# Variants of a minibinder against an AbiEi antitoxin transcriptional regulator

The binder covers a surface of helices and loops on its target, a transcriptional regulator of the AbiEi antitoxin family from a type IV toxin–antitoxin system. The binder has 73 residues and meets this surface mainly through its first helix, with support from the second.

Target sequence: MAAQAPFGVWTPTDFLDLGSRDAVDQSLSRMTAAGDIRRITRGLYDLPRFNSLTGKSTNPDPRQVIDALARRDQARMLVDGLTAANDLGLSDAVPAKIAVHTDARLRRIQLGAQTITFKPTAPSRLYWAGRPGMRVVQALHWLRDMLGSDHERIERRLASILADPEHGSAIVADLREGLTSLPDWMQNFLRPLLNESGRTASEDGEVKHQTRMDP

Starting binder sequence: MSEEEREEEERAEERARIRVMLRIFVDKAKGKKSPEELVREYMRKFGAEGDPEKRRLVEEILKEVLEEKRAAQ

The two are predicted to dock like this:
Amino acid sequence: MAAQAPFGVWTPTDFLDLGSRDAVDQSLSRMTAAGDIRRITRGLYDLPRFNSLTGKSTNPDPRQVIDALARRDQARMLVDGLTAANDLGLSDAVPAKIAVHTDARLRRIQLGAQTITFKPTAPSRLYWAGRPGMRVVQALHWLRDMLGSDHERIERRLASILADPEHGSAIVADLREGLTSLPDWMQNFLRPLLNESGRTASEDGEVKHQTRMDP
Amino acid sequence: MSEEEREEEERAEERARIRVMLRIFVDKAKGKKSPEELVREYMRKFGAEGDPEKRRLVEEILKEVLEEKRAAQ
């Protein structure tokens, strides 16, 4: 029950601990009619921010939409690598199409210029779905070919993510738990980052005489 | 945009989300729960019980929500 509060996107099921479905639905309906919240589509709500520069409300956050659906349906959601890389700040390319592998049956969702598509996927391919380490793993799969040319930038950004005081420890613990399930190249890349958070910011290539890179 | 401006927008966004959630709590309570009780329930629901700074923020926003509701009659 480790909710990250408050959610940016929510469904009526997020509030059933507070009252009946009917009472929650009535509250959300009244707030929508009053313009206090936005109904993205049936059963999904958010609070758009007004951008005074463009004169338009912000689009719904796809990450928050996916998370809300995962909570509602108790479904595993595995985002594609490009989306994960963008979410982590490892790529500036904002995806127009967001692919989510899942064990739920869901119709695509249009969010302005972005579309979320859900692909039914076998449980054996969903280990990382919804886990703290998911985006790191997915992003690395997508970034694999860039690790030769952009290694230092990617490593520095990931070290920063893993050192985050709010979320970093959960990601580290999760990656450690699932480390042996990953391809050898990813294990080799991640292991130094996972051993010591304090070492990643000061790594200058002066590694003591043992480098363990063979699997 | 500067990092300071980005952080300020994020804080404003968080405040707005807390306000929406507290409006739901207040509406559901139908006047039968004290402000202290509502804060406690909010903090429990969102796992923030060990964060006194967040508690103060929630108390502040709840006060505003309750004032708005009273004024709206």
């Amino acid at each position: 029950m480790a909710a990250q509060a408050p959610f940016g996107v929510w469904t009526p099921t997020d509030f059933l601990d507070l009252g009946s479905r009917d009472a929650v639905d009535q509250s959300l309906s009244r707030m929508t009619a009053a313009g206090d919240i936005r109904r993205i589509t049936r059963g999904l709500y958010d609070l758009p921010r007004f951008n005074s520069l463009t004169g338009k409300s912000t689009n719904p956050d796809p990450r928050q939409v996916i998370d809300a659906l995962a909570r509602r349906d108790q479904a595993r959601m595995l985002v594609d690598g490009l989306t994960a890389a963008n979410d982590l700040g490892l790529s500036d390319a904002v995806p127009a199409k967001i692919a989510v592998h899942t064990d739920a049956r869901l119709r695509r969702i249009q969010l302005g210029a972005q579309t979320i598509t859900f692909k039914p996927t076998a449980p054996s391919r969903l280990y990382w779905a919804g886990r703290p380490g998911m985006r790191v793993v997915q992003a690395l799969h997508w970034l694999r070919d860039m690790l030769g040319s952009d290694h230092e930038r990617i490593e520095r950004r990931l070290a920063s993510i893993l050192a985050d005081p709010e979320h970093g420890s959960a990601i580290v613990a999760d990656l450690r738990e699932g480390l042996t399930s990953l391809p050898d190249w990813m294990q080799n890349f991640l292991r130094p980052l996972l051993n010591e958070s304090g070492r990643t910011a000061s790594e200058d290539g002066e590694v003591k005489h043992q480098t363990r890179m063979d699997p | 945009m500067s990092e300071e401006e980005r952080e300020e927008e994020e804080r404003a966004e968080e405040r707005a989300r807390i306000r929406v959630m507290l409006r739901i709590f207040v509406d559901k309570a139908k006047g039968k729960k004290s402000p202290e009780e509502l804060v406690r329930e909010y903090m429990r629901k969102f796992g923030a019980e060990g964060d006194p700074e967040k508690r103060r923020l929630v108390e502040e926003i709840l006060k505003e929500v309750l004032e708005e509701k009273r004024a709206a009659q």

All structures and changes in binding described here are computed, and none has been checked by experiment. Each variant is made from the incumbent, the best design up to that point, and compared with it. Residues belong to the binder unless assigned to the target.

Variant 1. With the starting design as the baseline, leucine in place of Lys54 lowers predicted affinity. Lys54 lies on the third helix and makes no steady contact with the target. The variant cannot be placed reliably on the target, and the contacts do not explain the loss.

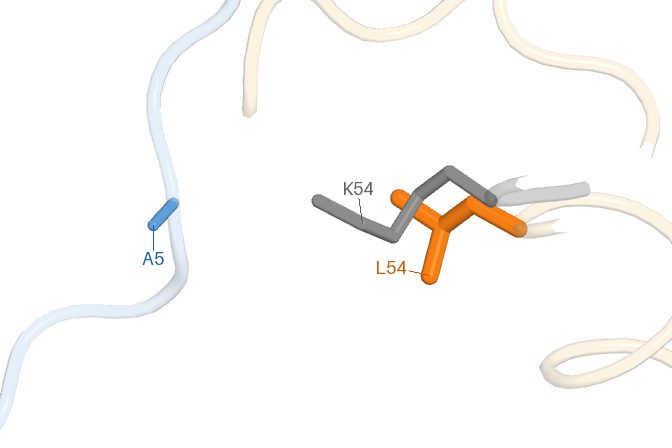
Leucine in place of Lys54, shown with target Ala5; the old side chain is gray, the new one orange and the target's residue blue. Only one of the repeated predictions is pictured each time, with dashes for its possible hydrogen bonds; the discussion ignores those that don't recur across predictions.

Variant 2. Against the incumbent, glycine in place of Met21 with methionine in place of Phe46 is predicted to tie on binding. Met21 packs against target Pro6, Trp10 and Phe15, and Phe46 against target Ala5 and Pro6, whereas both replacements only graze the surface. The binder shifts, bringing Ala16 onto target Trp10 and Val20 onto target Phe15, which may compensate. Neither edit is kept.

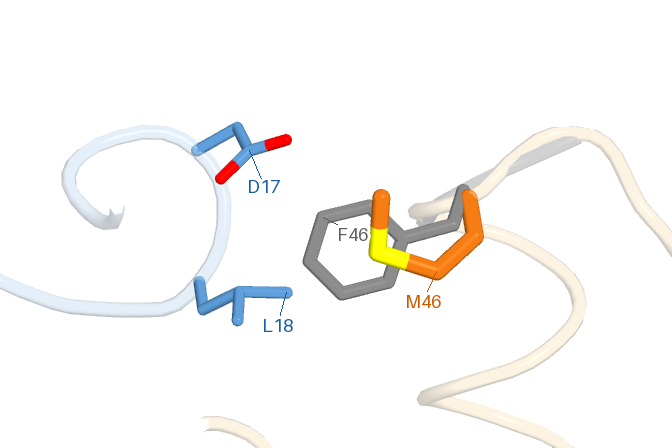
Methionine in place of Phe46, with target Asp17 and Leu18 and the old binder laid onto the new pose.

Variant 3. In the variant with tyrosine in place of Asp27, the binder's modelled hold is weaker. Asp27, on the first helix, forms a hydrogen bond with target Ser27 and a salt bridge with target Arg30. No dependable pose emerges, but a bulky, neutral ring presumably forfeits the charge pairing.

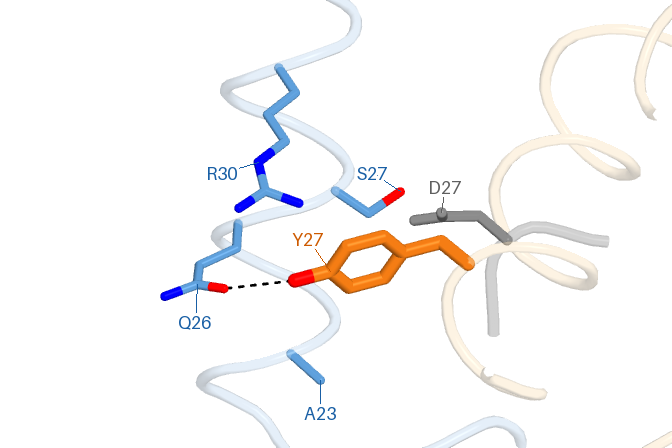
Tyrosine in place of Asp27, with target Ala23, Gln26, Ser27 and Arg30.

Variant 4. With glutamine in place of Glu13 and asparagine in place of Ala16, the binder is expected to hold the target less firmly. Glu13 rests against target Arg49, and Ala16 brushes target Leu47. The new contacts are uncertain. Either removing a charge near the arginine or placing a polar group beside the leucine could be responsible.

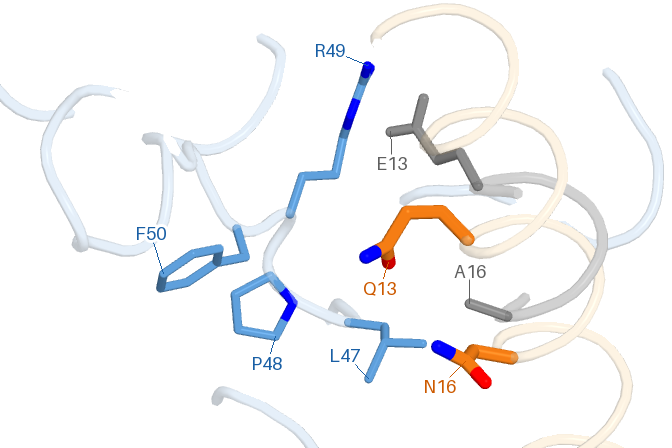
Glutamine in place of Glu13 and asparagine in place of Ala16, with target Leu47, Pro48, Arg49 and Phe50.

Variant 5. Relative to the incumbent, tyrosine in place of Asp27 with alanine in place of Phe46 lowers computed affinity. The pair removes both the partner of target Arg30 and the ring covering target Ala5 and Pro6, and the pose is unresolved. Since the tyrosine is unfavorable alone, the alanine's share is unclear.

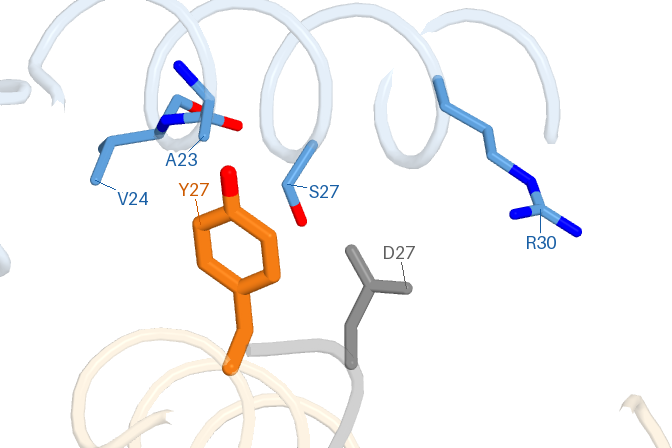
Tyrosine in place of Asp27, with target Ala23, Val24, Ser27 and Arg30.

Variant 6. Against the incumbent, glycine in place of Phe46 loses on predicted binding. Glycine has no side chain to lay against target Ala5 and Pro6, and it may also loosen the second helix. No reliable structure is available to separate these effects.

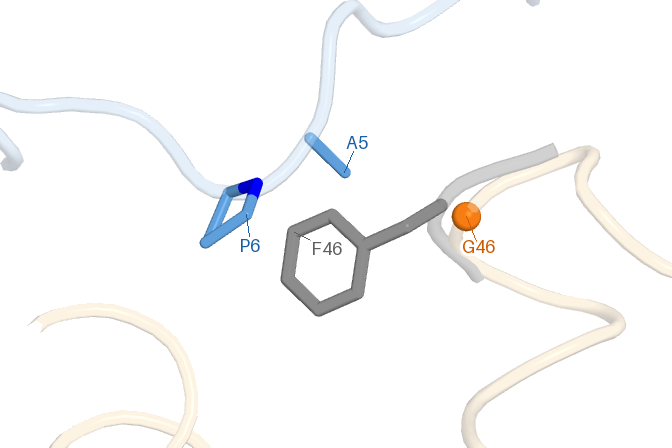
Glycine in place of Phe46, laid onto the earlier design's pose, with target Ala5 and Pro6.

Variant 7. In the variant with serine in place of Glu9 and leucine in place of Ile24, the predicted hold is stronger. Position 9 has no lasting target contact before or after. Leu24 keeps the isoleucine's contacts with target Phe15 and Met31 and also reaches target Leu18, although Arg23 and Lys28 each lose some packing. Leucine branches farther from the backbone and may fit this nonpolar patch better, but neither edit is tested alone. Both are carried forward.

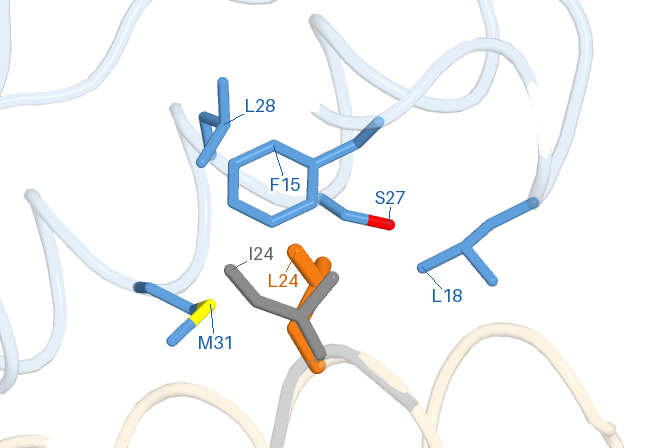
Leucine in place of Ile24, with target Phe15, Leu18, Ser27, Leu28 and Met31.

Variant 8. With tyrosine in place of Lys28 and histidine in place of Lys45, the binder is predicted to hold the target far less firmly. Lys28 lies against target Leu18 and Ala23. Lys45, on the second helix, donates a hydrogen bond to the backbone of target Asp14 and forms a salt bridge with target Asp17. The new pose is uncertain, but the shorter, mostly neutral histidine probably cannot keep these links, and the tyrosine may crowd its site.

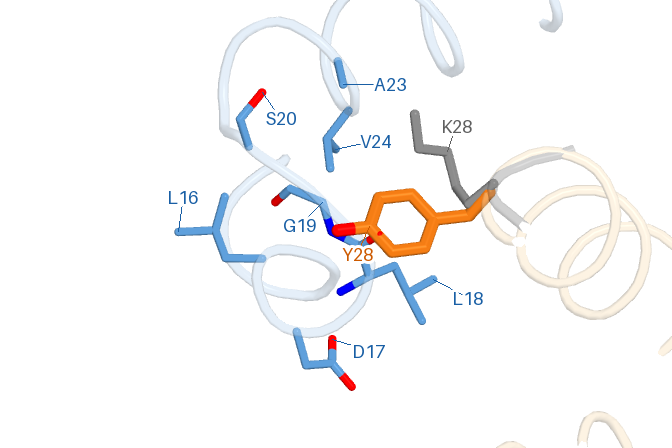
Tyrosine in place of Lys28, laid onto the earlier design's pose, with target residues including Leu18, Gly19, Ala23 and Val24.

Variant 9. With the incumbent as the baseline, methionine in place of Ile18 plus glutamate in place of Asp27 lowers modelled affinity. Ile18 contacts target Pro6, and neither replacement can be located with confidence. Glutamate preserves the charge, so its extra length may suit target Ser27 and Arg30 poorly, or the cost may come from the methionine.

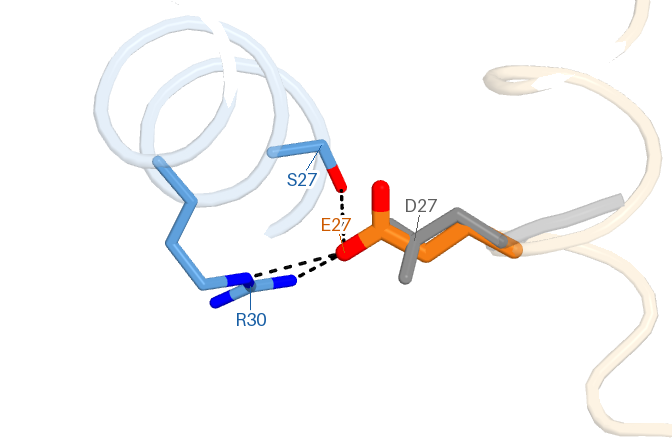
Glutamate in place of Asp27, with target Ser27 and Arg30.

Variant 10. Against the incumbent, methionine in place of Glu13 with valine in place of Phe46 loses heavily on predicted binding. In the incumbent, Glu13 forms a salt bridge with target Arg49, which methionine cannot do. Valine is short, favors helices poorly and may not reach target Ala5 and Pro6. The variant has no trustworthy pose, and the loss cannot be assigned to either edit.

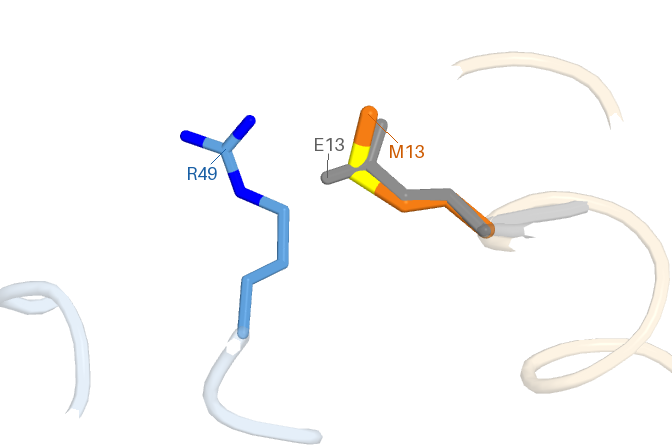
Methionine in place of Glu13, laid onto the earlier design's pose, with target Arg49.

Variant 11. In the variant with threonine in place of Lys28, the computed hold is far stronger. Threonine retains the contacts with target Leu18 and Ala23, adds target Val24 and hydrogen-bonds to target Ser27. Nearby, Leu24 gains target Leu28, while Ile18 and Val20 lose some packing. A compact, uncharged side chain probably lets this end of the first helix seat more closely. This variant becomes the incumbent.

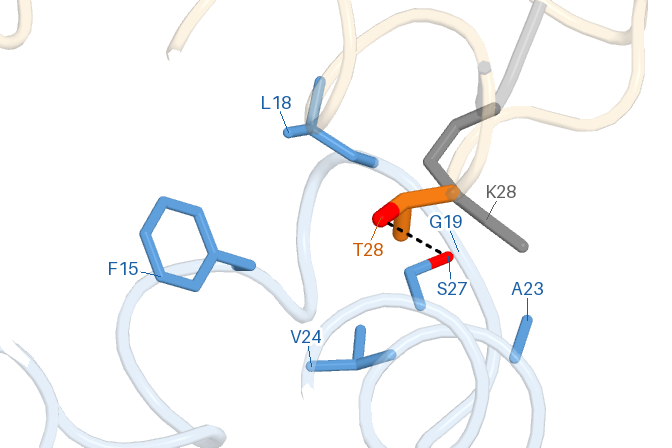
Threonine in place of Lys28, with target Phe15, Leu18, Gly19, Ala23, Val24 and Ser27.

Variant 12. With serine in place of Glu13 and isoleucine in place of Thr28, the binder is expected to hold the target about as firmly. Serine gives up the salt bridge to target Arg49. Isoleucine loses the hydrogen bonding to target Ser27 and sits against target Phe15, Leu18 and Val24. The edits may each be neutral or may cancel, and the incumbent stands.

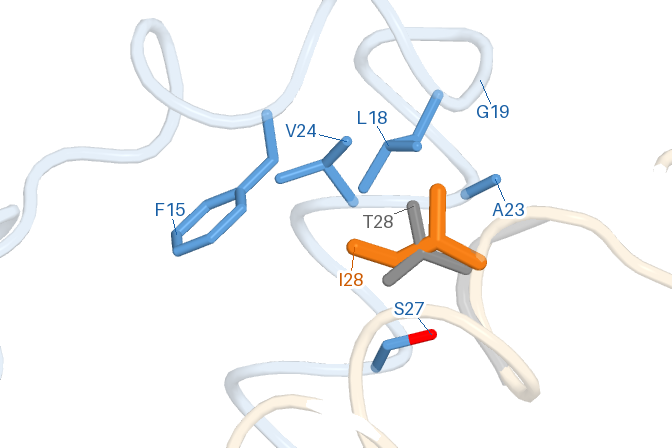
Isoleucine in place of Thr28, with target residues including Phe15, Leu18, Val24 and Ser27.

Variant 13. Methionines in place of Arg23 and Leu24 keep predicted affinity near the incumbent's baseline. Met23 settles against target Met31 and Asp36, which the arginine only skims. Met24 keeps the leucine's partners and adds target Val24. The cost of ordering flexible side chains may offset the added packing, and neither edit is retained.

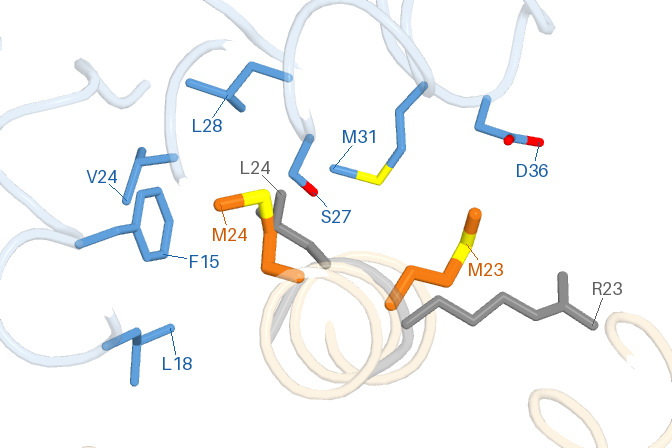
Methionines in place of Arg23 and Leu24, with target residues including Phe15, Val24, Met31 and Asp36.

Variant 14. Against the incumbent, proline in place of Val20 with methionine in place of Phe46 roughly ties on computed binding. Proline preserves the valine's contact with target Leu47, while Met46 only lightly touches target Pro6 and Phe7. Proline usually strains a helix, and the contacts do not explain why it is tolerated. The incumbent is unchanged.

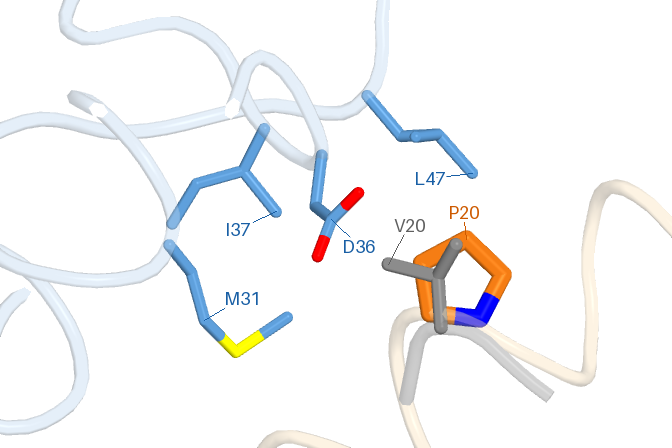
Proline in place of Val20, with target Met31, Asp36, Ile37 and Leu47.

Variant 15. In the variant with isoleucines in place of Thr28 and Glu41, the modelled hold is stronger. Ile28 trades the threonine's hydrogen bonding for packing against target Phe15, Leu18, Val24 and Ser27. On the second helix, Glu41 sits near the like charge of target Asp17, whereas Ile41 meets target Leu18. Arg17 also gains a hydrogen bond to the backbone of target Leu47. Replacing repulsion with nonpolar contact plausibly helps, but variant 12 also changes Glu13, so neither isoleucine is isolated. Both are carried forward.

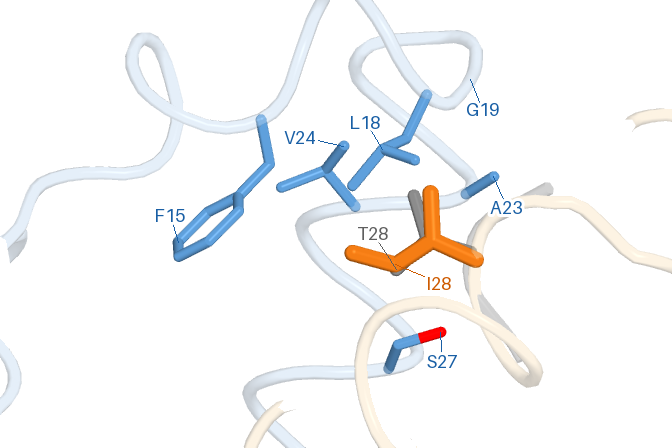
Isoleucine in place of Thr28, with target Phe15, Leu18, Gly19, Ala23, Val24 and Ser27.

Variant 16. With methionine in place of Phe46, the binder is predicted to hold the target about as firmly. Both side chains rest on target Phe7, which Met21 now also reaches. An aromatic ring therefore seems unnecessary here. The incumbent keeps its phenylalanine.

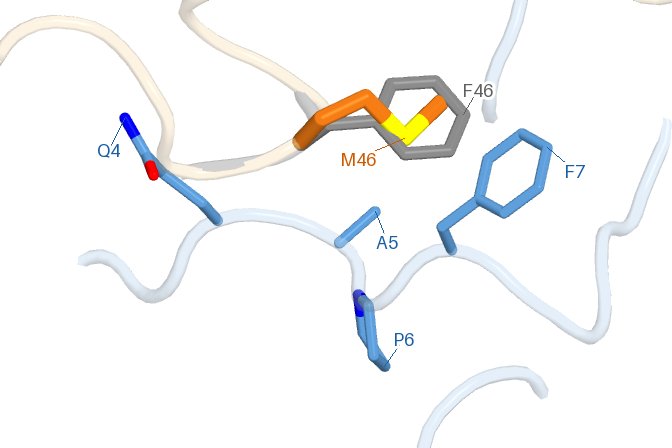
Methionine in place of Phe46, with target Gln4, Ala5, Pro6 and Phe7.

Variant 17. Glycine in place of Arg17 with isoleucine in place of Phe46 keeps computed affinity near the incumbent's baseline. Glycine loses the packing and backbone hydrogen bond at target Leu47, but removes a positive charge beside target Arg49. Position 46 moves from target Phe7 to Pro6, Met21 gains target Ala5 and Pro6, and Tyr42 hydrogen-bonds to the backbone of target Gln4. These changes may balance, and the edits are not kept.

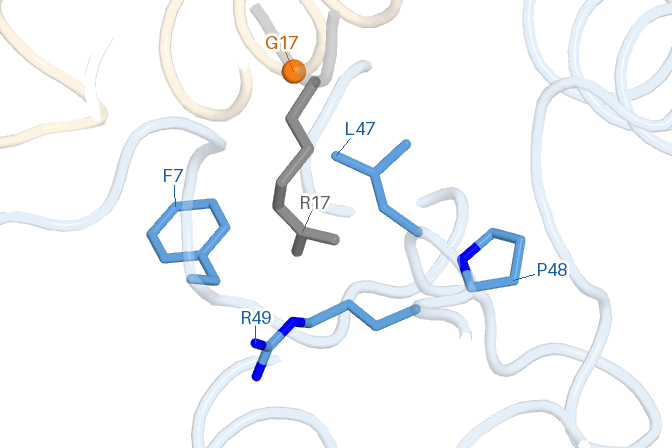
Glycine in place of Arg17, with target Phe7, Leu47, Pro48 and Arg49.

The best design overall is variant 15, which carries Ser9, Leu24, Ile28 and Ile41. Its interface is modelled with confidence, and it is predicted to bind far better than the starting design.

Final binder sequence: MSEEEREESERAEERARIRVMLRLFVDIAKGKKSPEELVRIYMRKFGAEGDPEKRRLVEEILKEVLEEKRAAQ

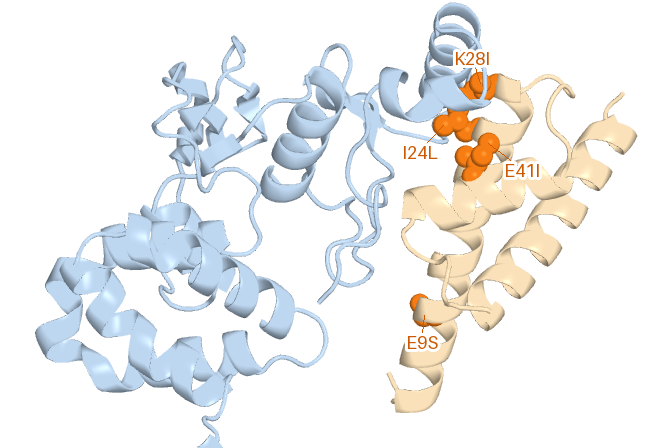
The whole final complex, with the target pale blue, the binder pale orange and the side chains that differ from the start as orange spheres.

The predictions favor a nonpolar core in which Met21, Leu24, Phe25, Ile28 and Ile41 cover the target patch around Phe15, Leu18 and Met31. The clearest preference is at position 28, where a compact, uncharged threonine far outperforms lysine and isoleucine also serves. Leucine or methionine suits position 24, and a nonpolar residue appears preferable to an acid at 41, although both conclusions rest on paired edits.

Around that core, the favored designs keep complementary charges, with Asp27 facing target Arg30 and Lys45 facing target Asp17. Position 46 accepts a sizeable nonpolar side chain such as phenylalanine or methionine. The predictions argue against tyrosine at 27, glycine at 46 and leucine at 54. Less conclusively, because they appear only in paired edits, they also disfavor glutamate at 27, tyrosine at 28, histidine at 45, and alanine or valine at 46.